Q: The target is peptide methionine sulfoxide reductase from Actinomycetes, and the binder is a nanobody. Residues are numbered sequentially along each chain.
Target sequence: MGVRSASLSALVERIPEGWTRAIYNGRTYGLARTTRADGKSTTIFAEELGGTDLISANVYLTVAAEHLRACEMPAAKVLAFLRAWTPA
Starting nanobody sequence: QVQLVESGGGLVQAGGSLRLSCAASGRTFRRIYEGWFRQAPGKEREFVAVVAWSRGITDYAHSVKGRFTISRDNAKNTVYLQMNSLKPEDTAVYYCAVADIGPPGGAERYWGQGTQVTVSS

Modelled complex:
């Protein structure tokens, strides 16, 4: 498959609403996607099962753009996870 | 802050059943999921079961699937773990966990104190 850089929307849409198990860097995470009632924002939360790593961010959709707001961590950390996780 | 109180643990013979309860109290902002983890002596804490707040999706560790059932009673703010067909390998302290994102958006995970489950052969 030819690969273009995935948009933020495409990265979020790969995540099932609710919960799924994910593999990232050889470790298992619980990955949760929760779409807010306004339909314009999504909370992403992943935690390493049996470990301490966390991924936490909100994604906001505006008329003009999509915005990632990482929660107390670098946005690059969140994006690396979103690009690389695979279903367990 | 969220406080979690587990109950329902105890001693049971192999093949038996127990129902664990986790009552949550205190303020939450955005519940993400509730779940159960367990820790046997000398081992790392391991995932057992989870129910996501959104859409009620559940998941289970392979070792308990088909034997354990997680459920949630929103009116009572309580999550349950029904444990059937118990095996000595299920012996552990069982911990309730809640994941929440509060204002200003920091992720927090809360744990109960744990309840002992002992399965005799």
């Amino acid at each position: 498959m030819g690969v273009r850089s995935a948009s933020l929307s495409a990265l979020v849409e790969r995540i099932p609403e609710g919960w799924t198990r994910a593999i990232y860097n050889g470790r298992t995470y619980g990955l949760a996607r929760t779409t807010r009632a306004d339909g314009k924002s999504t909370t992403i939360f992943a935690e390493e099962l049996g470990g301490t790593d966390l991924i936490s961010a909100n994604v906001y959709l505006t008329v003009a753009a999509e915005h990632l707001r990482a929660c107390e961590m670098p946005a690059a950390k969140v994006l690396a996870f979103l690009r690389a996780w695979t279903p367990a | 802050q969220v406080q979690l109180v587990e109950s329902g643990g105890g001693l049971v013979q192999a093949g038996g059943s127990l129902r664990l309860s986790c009552a949550a109290s205190g303020r939450t902002f955005r519940r993400i999921y509730e779940g159960w983890f367990r820790q046997a002596p000398g081992k790392e804490r391991e995932f057992v079961a989870v129910v996501a707040w959104s859409r009620g999706i559940t998941d289970y560790a392979h070792s308990v699937k088909g034997r354990f059932t997680i459920s949630r009673d929103n009116a009572k703010n309580t999550v349950y773990l029904q444990m059937n067909s118990l095996k000595p390998e299920d012996t552990a302290v069982y911990y309730c966990a809640v994941a929440d994102i509060g204002p200003p958006g920091g992720a927090e995970r809360y744990w109960g104190q744990g309840t002992q489950v002992t399965v005799s052969s």
All structures and binding effects discussed here are computed, judged in silico by how a model rates the interface; none is measured. The first variant carries I57→T, in CDR2. How does it compare with the starting design?

A: Predicted binding is essentially unchanged, so the starting design stays the best. I57 only lightly touches E17, G18 and W19 of the target, and T57 touches the same three just as lightly. Keeping that contact may be why so little shifts.

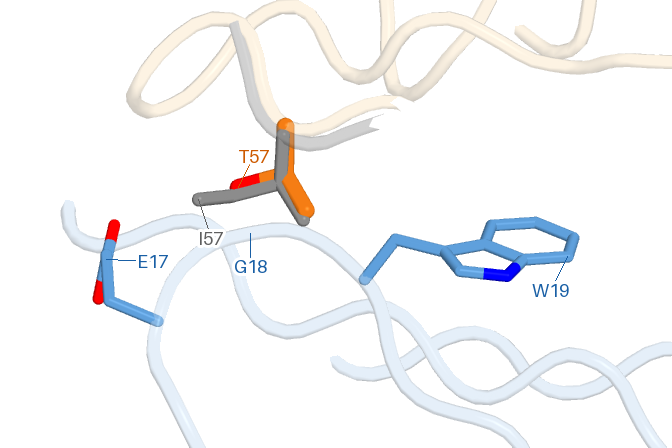
Close-up of I57→T, with the old side chain in gray, the new one in orange and target residues E17, G18 and W19 in blue. The close-ups each come from a single predicted structure, whose polar contacts are dashed; a bond that most other predictions lack is treated as absent in the text.

Q: The next variant joins a CDR1 mutation to a CDR3 one: R30→Q/R109→Y. What does the pair do?

A: It is expected to enhance affinity, and becomes the best design so far, so Q30 and Y109 are carried forward. In the starting design, the binder's R30 lies against the target's R36, two positive charges close together. Q30 still rests on R36 but also hydrogen-bonds to the backbone of target T35 and A37. At the other site, R109 has a salt bridge with target E47; Y109 replaces it with a hydrogen bond to E47 and adds contact with F45. Relief of the charge clash may help, but the two mutations arrive together, so neither can be credited alone.

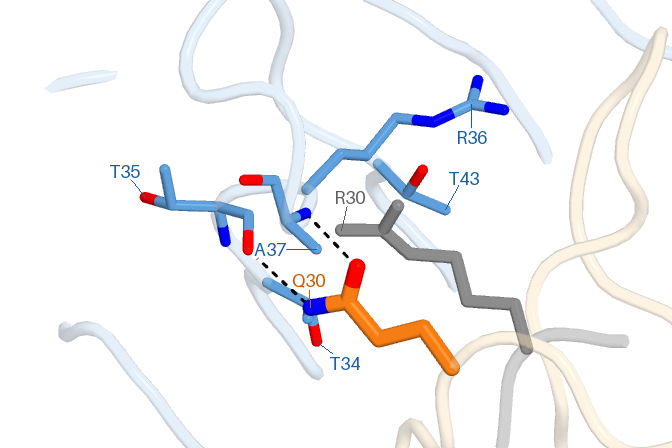
Close-up of R30→Q beside target residues T34, T35, R36, A37 and T43.

Q: Now G106→N, in CDR3. What happens when glycine gains a polar side chain there?

A: This variant scores below the best design so far, which is kept. G106 makes only slight contact with target S56, N58 and C71. N106 does more locally, with a hydrogen bond to N58 and contact with C71. Elsewhere, though, the binder's D59 loses its hydrogen bond to target W19, and that loss may outweigh the local gain.

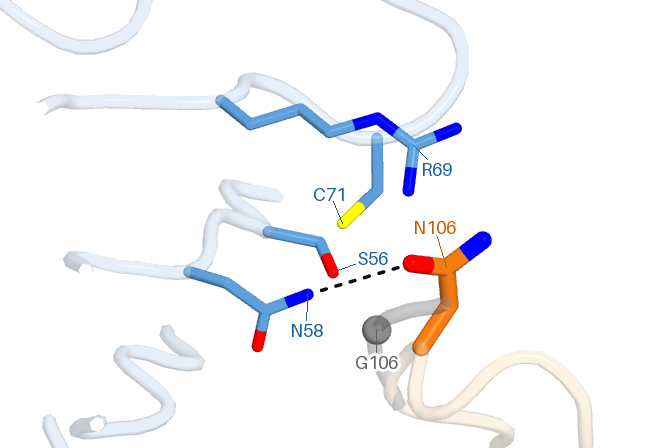
Close-up of G106→N beside target residues S56, N58, R69 and C71.

Q: Next come S54→P/Y109→V, one mutation in CDR2 and one in CDR3. Does the interface accept them?

A: The model makes this variant far less likely to bind, and the best design so far stands. S54 hydrogen-bonds to target E17, while Y109 hydrogen-bonds to E47 and lies against F45. The prediction no longer settles on a binding pose, so there are no new contacts to read. Neither proline nor valine has a polar side-chain group to replace those hydrogen bonds, a plausible cause, though the pair doesn't show which change matters more.

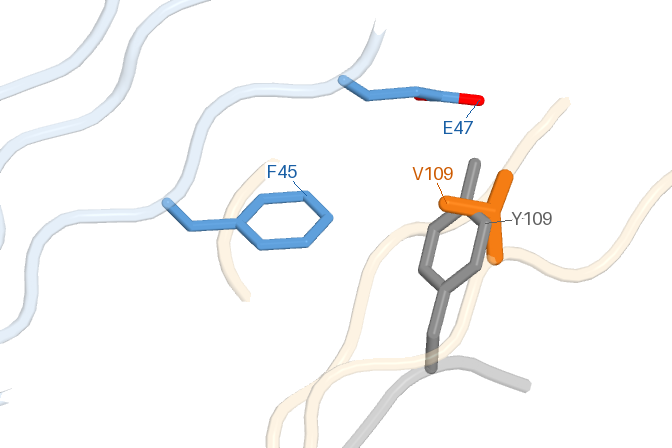
Close-up of Y109→V beside target residues F45 and E47.

Q: What about larger hydrophobic side chains in two places, V50→L/I101→W?

A: Predicted binding is greatly reduced, and the mutations are dropped. V50, in CDR2, sits against target W19, and I101, in CDR3, against R36 and T43. With both enlarged, the model finds no dependable pose. The added bulk may not fit, but the blame can't be divided between the two positions.

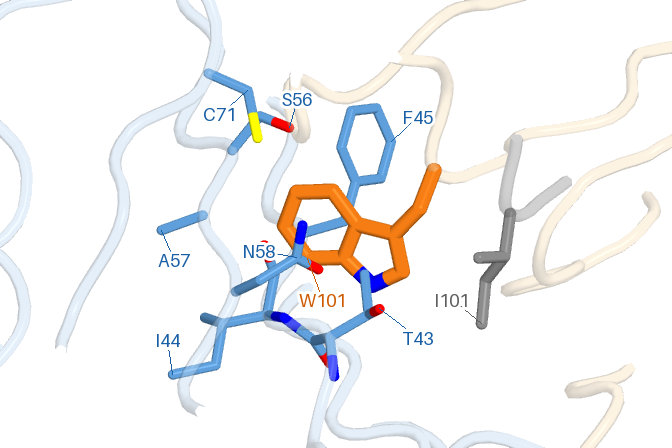
Close-up of I101→W, laid onto the earlier design's pose, beside target residues T43, I44, F45, S56, A57, N58 and C71.

Q: A99→V is a smaller step, also in CDR3. Where does it land?

A: Level with the best design so far, which remains in place without it. Both A99 and V99 rest against target F45, and the binder's I32 picks up a contact with T34. Since valine is only slightly larger and just as nonpolar, the similar prediction is unsurprising.

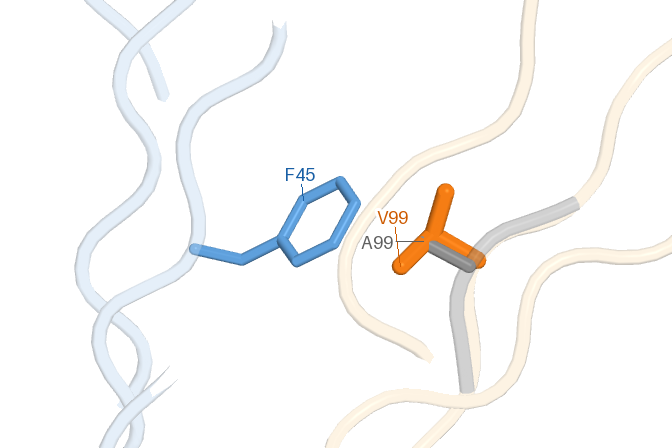
Close-up of A99→V beside target residue F45.

Q: Two CDR1 mutations follow, Q30→D/I32→Y. How do they fare?

A: Badly: the variant scores far below the best design so far, which is unchanged. Q30 hydrogen-bonds to the backbone of target T35 and A37 and touches R36; I32 lightly meets A32, T34, T43 and F45. No reliable pose survives the double change. Aspartate is shorter than glutamine and tyrosine bulkier than isoleucine, so either could disturb the fit, and nothing here separates them.

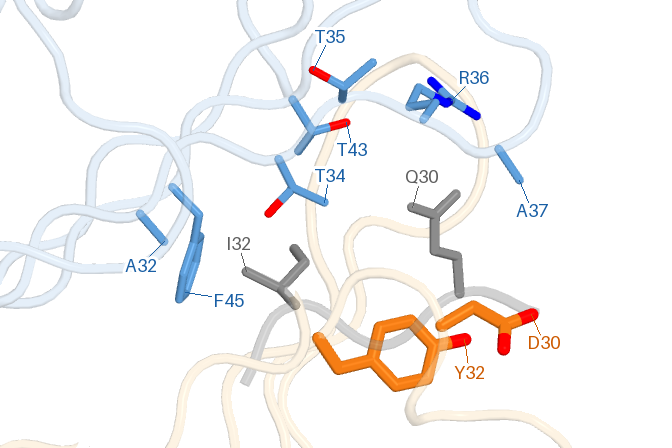
Close-up of Q30→D/I32→Y, laid onto the earlier design's pose, beside target residues A32, T34, T35, R36, A37, T43 and F45.

Q: S54→E/P104→S puts a negative charge in CDR2 and a small polar residue in CDR3. What is the outcome?

A: A large drop in predicted binding, so neither mutation is kept. S54 hydrogen-bonds to the target's E17, whereas P104 has no steady contact with the target. The variant yields no trustworthy pose. E54 would bring a negative charge near the negative E17, which may contribute, but P104→S can't be ruled out as a cause.

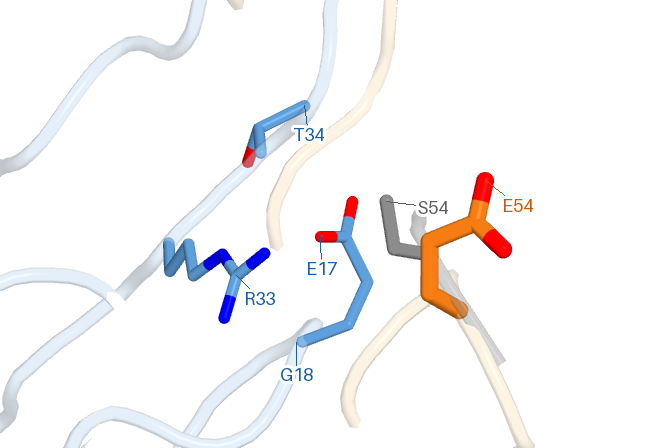
Close-up of S54→E beside target residues E17, G18, R33 and T34.

Q: P103→G is a single mutation in CDR3, at a residue with no steady target contact. Does it matter?

A: Yes, it is expected to reduce affinity severely, and P103 stays. The contacts don't explain this, because there are none to lose. One possibility is that glycine, much more flexible than proline, loosens the loop that holds neighboring residues in place.

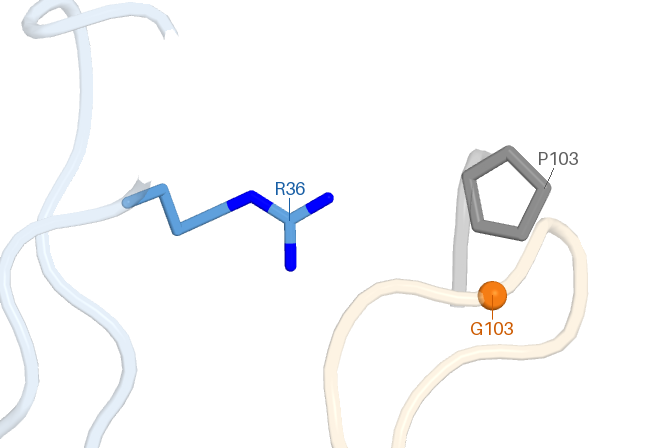
Close-up of P103→G beside target residue R36.

Q: E108→G tests another CDR3 position without steady target contact. What does the model say?

A: Predicted binding is about the same, and the best design so far keeps E108. G108 makes no steady contact either. Around it, I32 gains contact with target F45 and F37 with E47, while G105 loses its backbone hydrogen bonds to R36 and N58. These gains and losses may roughly cancel.

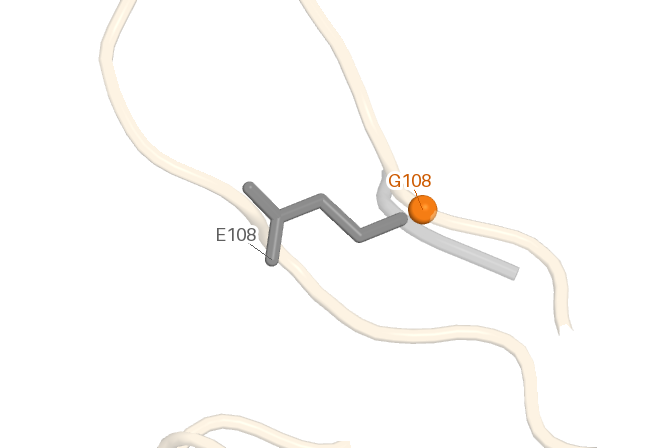
Close-up of E108→G, where no target residue is close enough to be drawn.

Q: Position 54 returns, this time alone, as S54→Q. Is another polar side chain acceptable?

A: Not according to the model, which rates this variant far less likely to bind than the best design so far. S54 touches target E17 and hydrogen-bonds to it; with Q54, no convincing pose remains. Glutamine is polar too, so polarity alone doesn't seem to be enough, and its greater length may be the problem.

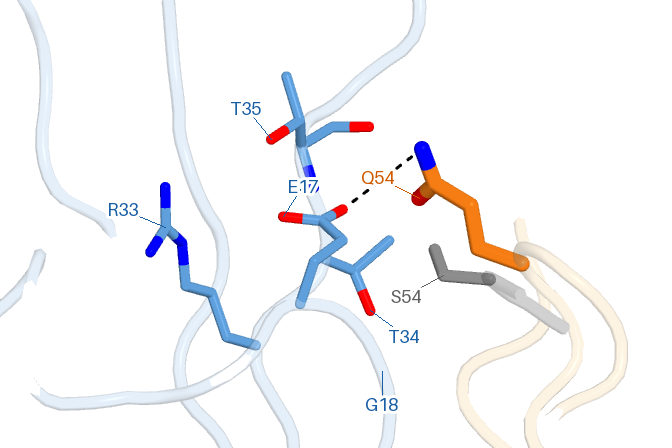
Close-up of S54→Q beside target residues E17, G18, R33, T34 and T35.

Q: And I57→S, at the CDR2 position where threonine has already been tried?

A: Predicted binding falls sharply, and I57 remains. Its contact with target E17 and W19 is slight, so the contacts don't account for so large a drop, which comes with the loss of a clear pose. Serine is smaller than both isoleucine and threonine and lacks threonine's methyl group, which might be the difference.

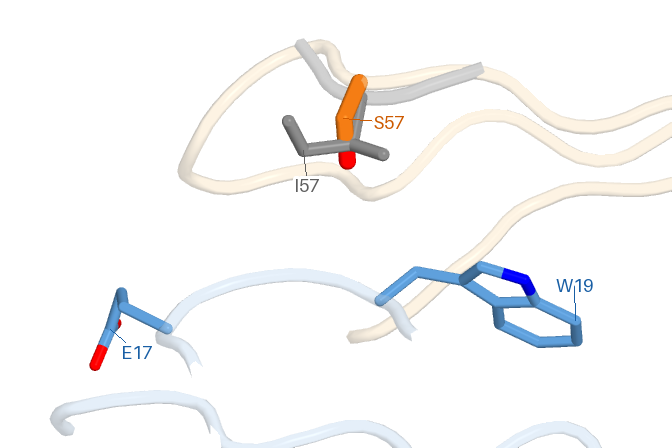
Close-up of I57→S, laid onto the earlier design's pose, beside target residues E17 and W19.

Q: Y33→F/I101→V trims two side chains, one in CDR1 and one in CDR3. What follows?

A: The variant scores below the best design so far, and is set aside. Y33 touches target W19, A32 and F45 and hydrogen-bonds to E47; F33 keeps W19 and F45 but loses A32 and the hydrogen bond. V101 keeps R36 but loses T43. Further off, D59 and F47 both lose contact with W19. The missing tyrosine hydroxyl probably costs something, though its share can't be isolated.

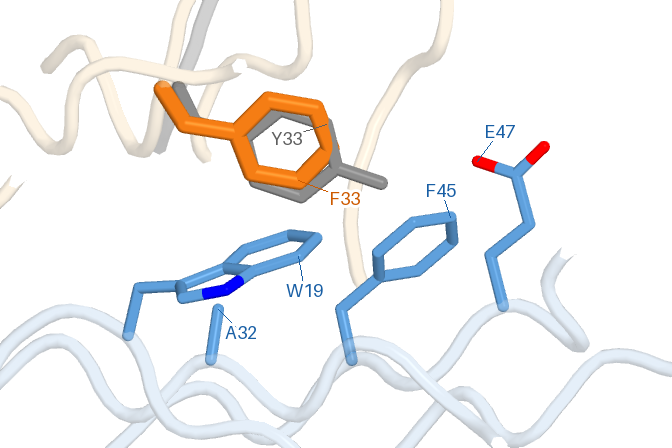
Close-up of Y33→F beside target residues W19, A32, F45 and E47.

Q: A99→V comes back with a partner in A99→V/P104→R. What does the pair do in CDR3?

A: It is more likely to bind, by the model, and becomes the best design so far, now carrying V99 and R104 as well as Q30 and Y109. V99 rests on target F45 as A99 does, and neither P104 nor R104 makes steady target contact, so the contacts don't explain the gain. As A99→V alone changes little in the same background, R104, or its combination with V99, is the likelier source.

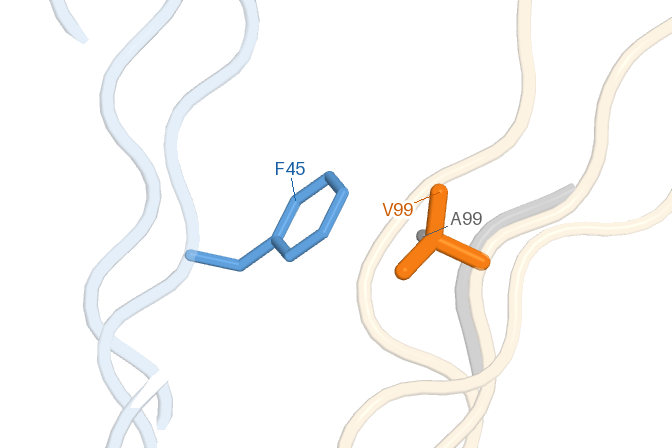
Close-up of A99→V beside target residue F45.

Q: What if a CDR2 charge gives way to an aromatic ring, D59→F?

A: Predicted binding collapses, so D59 is retained. D59 forms a salt bridge with the target's R21 and a hydrogen bond to W19, touching both residues. Phenylalanine has no charge with which to hold R21, a likely reason that the model finds no stable pose.

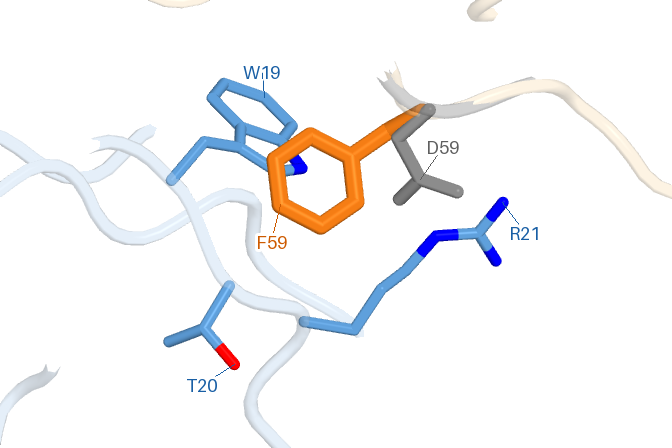
Close-up of D59→F, laid onto the earlier design's pose, beside target residues W19, T20 and R21.

Q: G106→N is tried again, now with V99 and R104 present. Where does it come out?

A: Above the best design so far, whose place it takes; N106 is carried forward. Glycine's slight contact with target N58 and C71 becomes firmer contact with C71. The hydrogen bond to N58 seen in the earlier attempt is absent, but so is the loss at D59, which may help explain the different result. How V99 and R104 bring this about isn't clear.

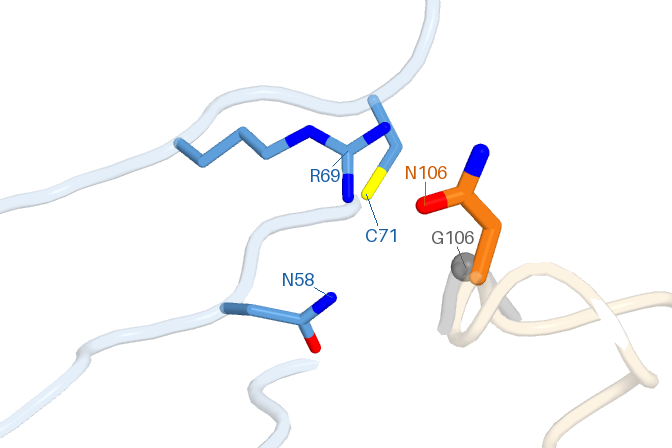
Close-up of G106→N beside target residues N58, R69 and C71.

Q: A52→D/I101→R introduces two charges, in CDR2 and CDR3. Are they tolerated?

A: No, the variant scores far below the best design so far, which is unaltered. A52 sits against target G18, and I101 against R36 and T43. No firm pose remains. R101 would place a positive charge near the target's R36, a plausible penalty, but D52 may be equally to blame.

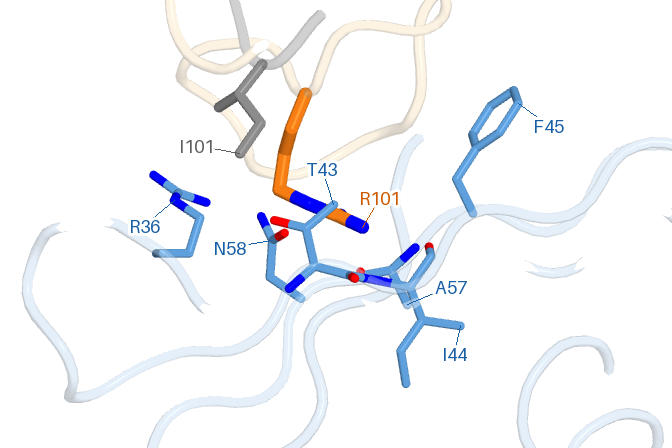
Close-up of I101→R, laid onto the earlier design's pose, beside target residues R36, T43, I44, F45, A57 and N58.

Q: F29→S/I57→T pairs a CDR1 mutation with a CDR2 one. What is the prediction?

A: Affinity is expected to stay about the same, and neither mutation is adopted. F29 and S29 both lack steady target contact. T57 still lightly touches W19 but no longer E17 or G18, contacts that were slight to begin with, so little may be at stake.

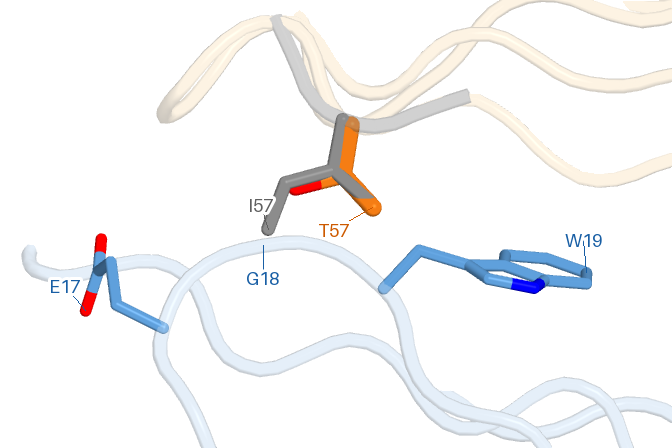
Close-up of I57→T beside target residues E17, G18 and W19.

Q: Which design finishes as the best, and how does it compare with the start?

A: It is the one carrying R30→Q, A99→V, P104→R, G106→N and R109→Y. It scores far above the starting design, with moderate confidence in its predicted interface.
Final nanobody sequence: QVQLVESGGGLVQAGGSLRLSCAASGRTFQRIYEGWFRQAPGKEREFVAVVAWSRGITDYAHSVKGRFTISRDNAKNTVYLQMNSLKPEDTAVYYCAVVDIGPRGNAEYYWGQGTQVTVSS

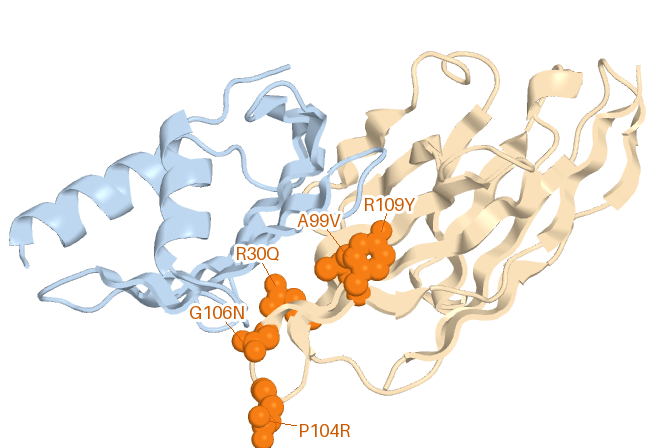
The whole final complex, with the target in pale blue, the binder in pale orange and the side chains that differ from the start as orange spheres.

Q: What, then, does this target want from a binder?

A: The predictions favor a negative charge at binder position 59, where D59 pairs with target R21 and also holds W19; phenylalanine there fails on its own. They favor a short polar side chain at 54, facing E17: serine works, glutamine alone does not, and proline and glutamate fail in pairs.

Around target F45 and E47, they favor tyrosine at 33 and 109, combining an aromatic surface with a hydrogen bond to E47, though the evidence at both positions comes from paired mutations. Near R36, uncharged glutamine at 30 looks better than arginine, with the same caution.

Modest hydrophobic residues suit 50, against W19, and 101, against R36 and T43; larger, smaller or charged replacements there do worse, but always alongside another mutation. Position 99 accepts alanine or valine against F45. A small residue at 52, by G18, seems prudent, though aspartate is tested only in a pair.

Contact isn't everything. Position 57 tolerates threonine but not serine, P103 should not become glycine, and R104 appears useful without touching the target. Asparagine at 106, against C71, helps only once V99 and R104 are present, so a mutation that fails in one background can merit another try in a better one.